The target is a CRISPR type III-associated protein domain-containing protein, with this sequence: MSTFDLNIELLSDTLVGSGEGWGATIDSDIVFDKLGLPYIPAKRIKGCLRESAVEVLEMFEQTNIGFVSQKEIDSLFGEVGKAKSGDLSFLNAYLEDYASNKQWIEWLEDKHGSIFSKDTVLNTFTSIRRQTAIDKHGVKKEHSLRTSRVLKKGLKFSEKMETSEEIEIEKIDFLSFAVRNLRHIGTNRNRGFGLVSCSLSGETVPNYKESIAKFQKLVEE

The starting design is a nanobody (VHH): EVQLVESGGGLVQPGGSLTLSCAASGFSISTFFMAWYRQAPGKKRELVAGIQNAGFIFYMDSVKGRFTISRDNAKNSVYLQMNSLRAEDTAVYYCAAYYFTPDGFYEYWGQGTLVTVSS

Predicted starting complex, target first:
Amino acid sequence: MSTFDLNIELLSDTLVGSGEGWGATIDSDIVFDKLGLPYIPAKRIKGCLRESAVEVLEMFEQTNIGFVSQKEIDSLFGEVGKAKSGDLSFLNAYLEDYASNKQWIEWLEDKHGSIFSKDTVLNTFTSIRRQTAIDKHGVKKEHSLRTSRVLKKGLKFSEKMETSEEIEIEKIDFLSFAVRNLRHIGTNRNRGFGLVSCSLSGETVPNYKESIAKFQKLVEE
Amino acid sequence: EVQLVESGGGLVQPGGSLTLSCAASGFSISTFFMAWYRQAPGKKRELVAGIQNAGFIFYMDSVKGRFTISRDNAKNSVYLQMNSLRAEDTAVYYCAAYYFTPDGFYEYWGQGTLVTVSS
């Protein structure tokens, strides 16, 4: 069994709760717990990382590197449309020091609840933007305003991933490349940016510089 | 022996600025939740701002945008930069330190420093 830490830093303000349902339902990339602390849902992370892994595989195929294939992606993430889950188990990504923040907030709610609320916590990590709504044809709706909440840039999240079985070092290298290639959270980008910087860490994770060097040798023959 | 010693209070004109300092001894602030409280004459003590290491920083709505809390773990000190001061900011300001353990809760207070905002 292997465990990994996926580290995520927001490089831009990140849109929360992005869609009015005027023709499509858009899942929120960021959710808030009952205390107002933000987290990134496991299934959003899994989806974005799987897309990134496919991109990396395409890059490897363009360079005639064949040690990773679609079978390895399906093994890790599961096959699209199939009930069987992949070997990777994903958890929600929480802020660094979440346990300490939770303890402090619970104490503040208990001791100062008349002046401290969930809205106080939400306003610590987010900002409110107001925009004119746009219809499904891309035209501004007259007399419409849309309120959107964004997470502030610079926030750092961490997520644990586990496997039920030990996985080969080459799959761990591939996963690390997929993590480093992940540049956005979410499939929809409106006027806010979901730009991120991600890294993989853990006892079994190879040094990334060494992994890059191995990849460069394979490209050169 | 645990001590918190506040300094930097004084008389200032409306719109002015002050920096409060809280020097801690007998413990390391790096593992504590640090906070500033204030108590105006005839009023209850109220939380102004709080800071935990590498994480959550909180301000009351009435001071947000005007006050900035910070910490320097190397100097074992916490600061409150107060800008755009108003008459209603007049109070004794207290530094507090909190530490949660599985078995209990530690709470330490300084003696306070007076801030007067007056023409």

All structures and changes in binding described here are computed, and none has been checked by experiment. Residues are numbered sequentially along each chain, not by an antibody scheme.

The nanobody sits on a largely helical surface. In CDR2, F56 lies against target W104, I105, T124 and F125, and F58 meets target F116 and T120. F33 in CDR1 touches target S100 and W104, while Y98, F100 and F105 in CDR3 gather around target W107. Framework residues Y37 and L47 contact target H112, with Y37 also forming a hydrogen bond.

## Variant 1: F56→A

According to the structural model, F56→A decreases binding. Alanine lacks the ring that reaches target W104, I105, T124 and F125. The variant cannot be placed reliably, so lost hydrophobic contact is an inference from the parent.

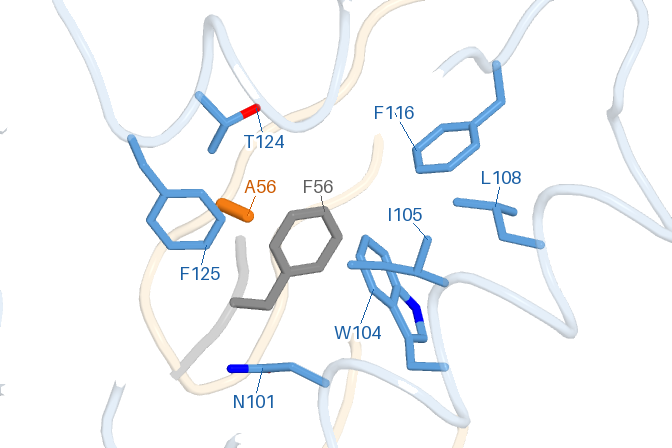
F56→A, with the old side chain in gray, the new one in orange, and target N101, W104, I105, L108, F116, T124 and F125 in blue. Throughout, dashed lines are the polar contacts of just the one model drawn; the text counts only contacts that most of the models share.

## Variant 2: Y59→R

Carrying Y59→R, the modelled complex appears about as stable as the parent. Neither side chain keeps a lasting contact with the target, which probably explains why the added charge matters little. The parent is retained.

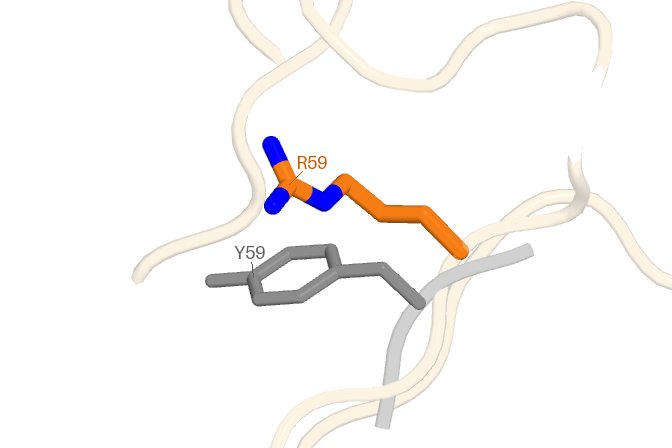
Y59→R, with no target residue near enough to draw.

## Variant 3: F56→N and F105→Y

The predicted verdict on F56→N with F105→Y is detrimental. No dependable pose emerges. A small polar amide seems a poor replacement for the ring beside target I105 and F125, but its effect cannot be separated from the change beside target W107. Neither substitution is kept.

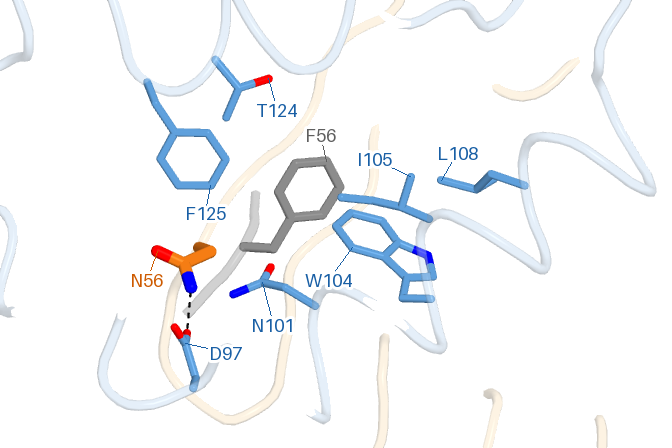
F56→N among target D97, N101, W104, I105, L108, T124 and F125.

## Variant 4: F33→A and F105→Y

In the model, F33→A with F105→Y increases binding, and this variant becomes the parent. Binder A33 still touches target W104 but no longer S100, and binder Y105 stays against target W107.

Nearby, binder Q52 gains a hydrogen bond to the backbone of target S100, while binder F56 and F58 reach target F116 and W104, respectively. Removing the bulky ring at 33 may let CDR2 settle closer, although neither substitution is tested alone.

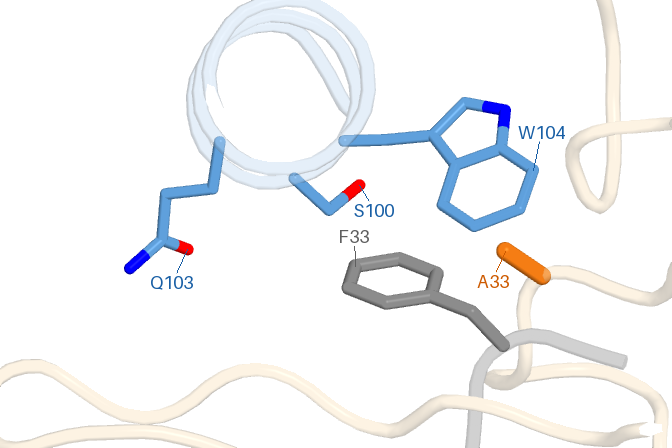
F33→A beside target S100, Q103 and W104.

## Variant 5: F56→I, I57→V and Y105→D

With F56→I, I57→V and Y105→D, the computed complex appears far less stable than the parent, which stays in place. The variant's position is uncertain. Binder I57 only grazes target T120 and T124, so the likelier costs are losing the ring at 56 and putting a carboxylate where tyrosine covers target W107.

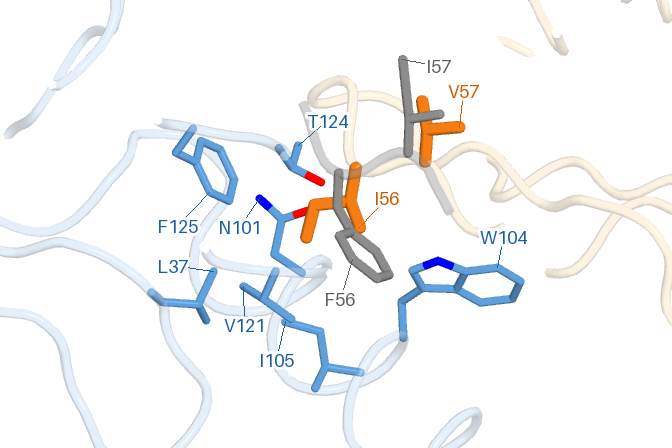
F56→I and I57→V with target L37, N101, W104, I105, V121, T124 and F125.

## Variant 6: F56→D and F58→I

F56→D with F58→I is predicted to be strongly detrimental and is dropped. In the parent, these rings cover a hydrophobic patch that includes target W104, I105, L108 and F116. Burying aspartate there would probably be costly, though there is no trustworthy pose to confirm this.

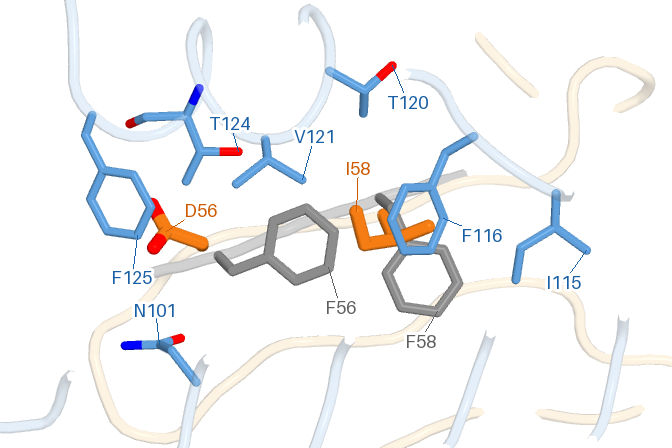
F56→D and F58→I laid onto the parent's pose, with target N101, I115, F116, T120, V121, T124 and F125.

## Variant 7: N53→F, F58→Y and Y105→H

The model indicates that N53→F, F58→Y and Y105→H together greatly decrease binding, and none is kept. The substitutions put a large ring near target D97, a hydroxyl near target L108 and F116, and a smaller, more polar ring by target W107. Any could contribute, and without a reliable structure the cause remains open.

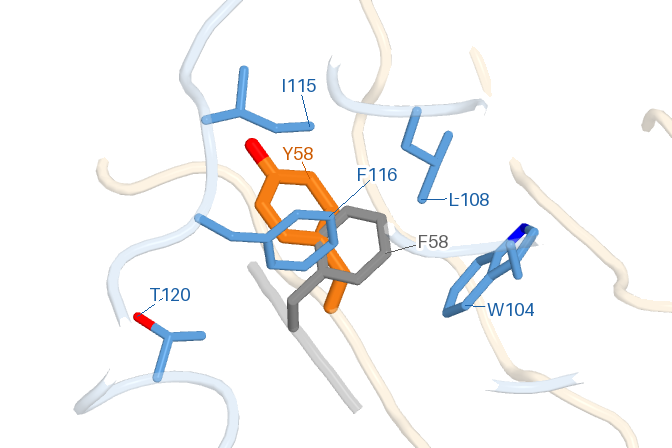
F58→Y with target W104, L108, I115, F116 and T120.

## Variant 8: F56→S

Carrying F56→S alone, the predicted complex appears far less stable than the parent. The parent's ring spans target W104, I105, F116, T120, V121 and T124, a surface that serine is presumably too small and polar to cover. The variant finds no convincing placement, and F56 stays.

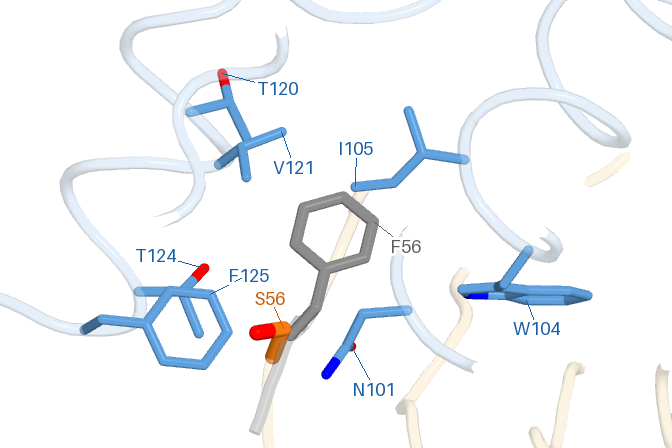
F56→S laid onto the parent's pose, with target N101, W104, I105, T120, V121, T124 and F125.

## Variant 9: F56→L, Y98→A and T101→L

The computed verdict on F56→L, Y98→A and T101→L is detrimental, so the parent stands. Leucine at 56 preserves much of the ring's contact but misses target F116 and T120. Binder A98 gives up target W104 and W107, and binder F58 loses target W104 and L108.

Binder L101 retains the hydrogen bond to target Q103, which runs through the binder's backbone. Thinner hydrophobic coverage plausibly explains the decline.

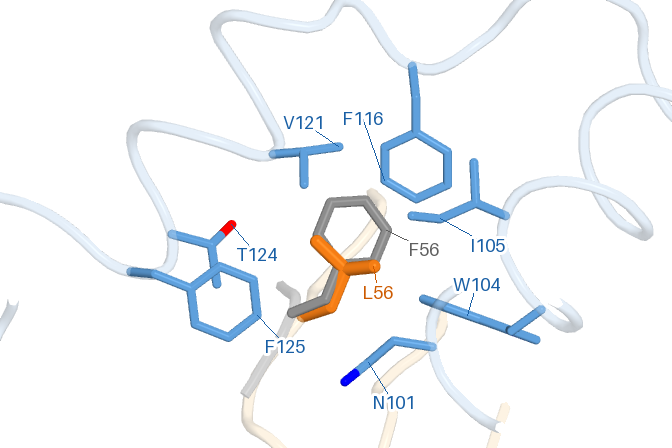
F56→L with target N101, W104, I105, F116, V121, T124 and F125.

## Variant 10: Q52→W and E107→Y

According to the model, Q52→W with E107→Y decreases binding, and both are set aside. Tryptophan at 52 lies against target S100, N101 and W104 but forfeits glutamine's hydrogen bonds to S100. Binder E107 only brushes target W107, and its replacement makes no persistent contact.

Binder Y105 gains a hydrogen bond to target W107, while binder Y98 loses target W104. The added bulk may not repay the lost polar contacts.

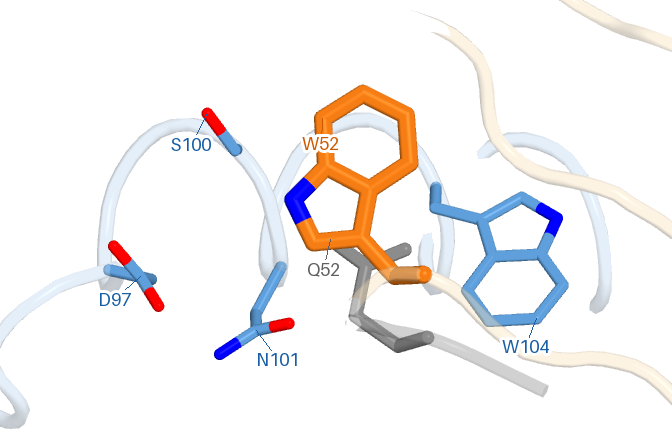
Q52→W beside target D97, S100, N101 and W104.

## Variant 11: F56→T and I57→T

With F56→T and I57→T, the modelled complex appears less stable than the parent, which is retained. The nanobody shifts: its T56 hydrogen-bonds to target D97 and N101 and touches F125, while its T57 skims target T124.

Binder F58 picks up target I105 and V121 but leaves L108, and binder Y98 loses target W104. The new hydrogen bonds apparently do not make up for the ring's broad nonpolar contact.

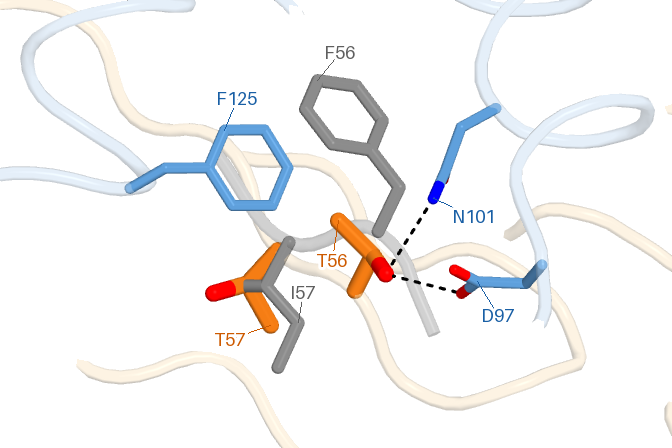
F56→T and I57→T, with the parent laid onto the new pose, near target D97, N101 and F125.

## Variant 12: F58→V

F58→V is predicted to be roughly inconsequential and is not carried forward. Valine keeps target L108 but loses W104 and F116, and binder Y98 also leaves W104. New contacts from binder L47, A54 and Y105 to target I115, D97 and K111, respectively, may compensate. Position 58 seems able to do without a ring.

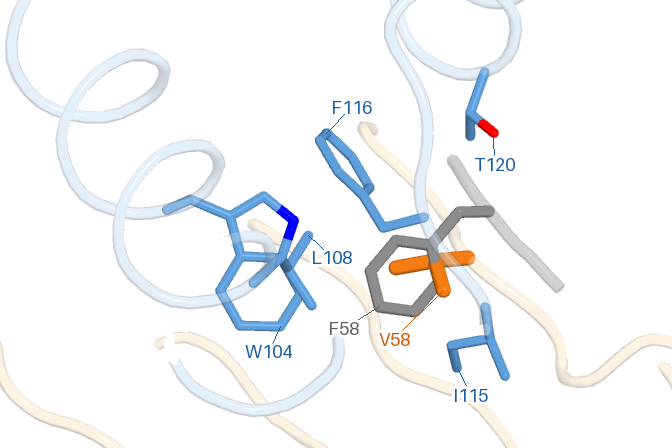
F58→V with target W104, L108, I115, F116 and T120.

## Variant 13: A33→V, F100→H and Y105→F

In the model, A33→V, F100→H and Y105→F sharply decrease binding, leaving the parent unchanged. The bound arrangement is unresolved. Valine may crowd target W104, histidine brings polarity where binder F100 meets target Q103, W104 and W107, and binder position 105 loses its hydroxyl. Their individual costs are unknown.

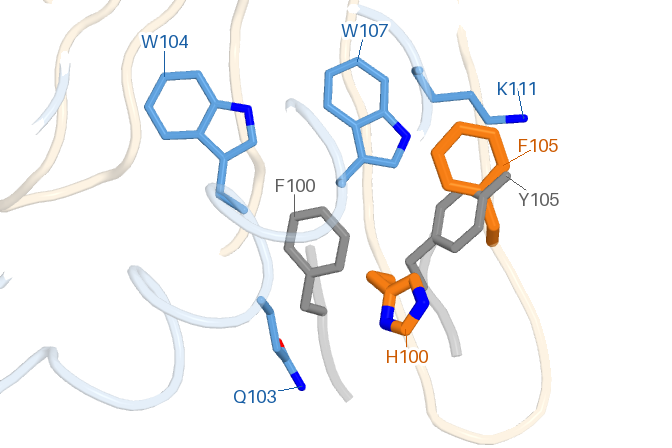
F100→H and Y105→F with target Q103, W104, W107 and K111.

## Variant 14: N53→T, Y98→L and F100→L

Carrying N53→T, Y98→L and F100→L, the computed complex appears more stable than the parent, and all three substitutions go forward. Binder L98 keeps target W107 but not W104, while binder L100 retains target Q103, W104 and W107. Binder T53 lightly touches target S100 instead of D97.

The backbone of binder G55 gains a hydrogen bond to target D97, and that of F56 bonds to target N101 and W104. Binder T101 loses its bond to target Q103, and binder F58 leaves target W104. The smaller leucines may help CDR2 seat better while preserving nonpolar contact, but the gain belongs to the set.

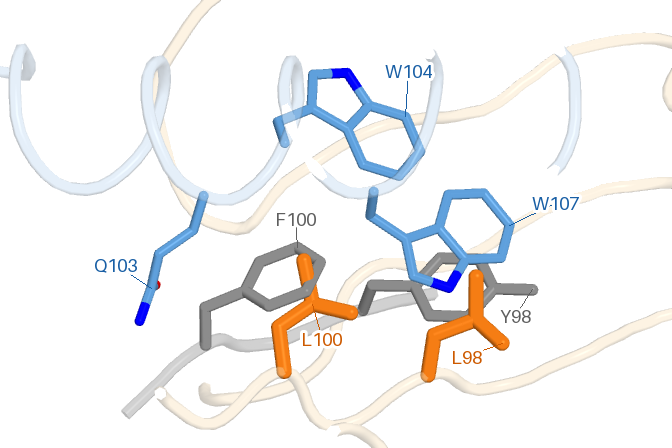
F100→L and Y98→L beside target Q103, W104 and W107.

## Variant 15: Q52→N

The predicted verdict on Q52→N is beneficial, and it is kept. The shorter amide hydrogen-bonds to target N101 instead of S100 and stays against W104. Binder F56 gains target T120 and V121 while leaving L108, and the CDR2 backbone bonds to target D97 and N101 disappear. Asparagine's shorter reach may let the ring at 56 settle more favorably.

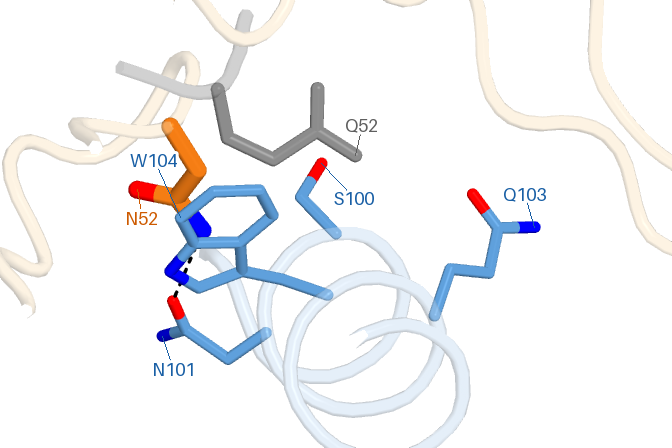
Q52→N with target S100, N101, Q103 and W104.

## The final design and what the target wants

Variant 15 is the best overall: EVQLVESGGGLVQPGGSLTLSCAASGFSISTFAMAWYRQAPGKKRELVAGINTAGFIFYMDSVKGRFTISRDNAKNSVYLQMNSLRAEDTAVYYCAALYLTPDGYYEYWGQGTLVTVSS

It carries F33→A, Q52→N, N53→T, Y98→L, F100→L and F105→Y. Its predicted binding is far better than that of the starting design, and its interface is modelled with confidence.

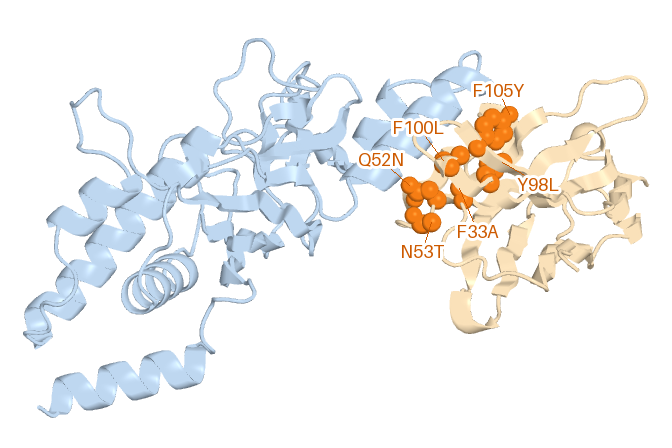
The final complex, with the target in pale blue, the binder in pale orange and the side chains that differ from the start as orange spheres.

Above all, the predictions favor phenylalanine at binder position 56, against target W104, I105, T120, V121, T124 and F125. Every variant replacing it fares worse, although only alanine and serine are tested alone. Binder position 58 accepts either phenylalanine or valine against target L108, and position 52 favors a short amide that can reach target N101.

Around target W104 and W107, the favored binder combination is alanine at 33, leucine at 98 and 100, and tyrosine at 105, all supported only by grouped substitutions. Framework Y37 and L47 contact target H112 in both the starting and final designs, but are never varied.

The predictions argue against small or polar residues at binder position 56 and, more tentatively, against bulk at 33 or 52, histidine at 100, and aspartate or histidine at 105. They favor a close nonpolar fit over the target's helices, with hydrogen bonds alongside it.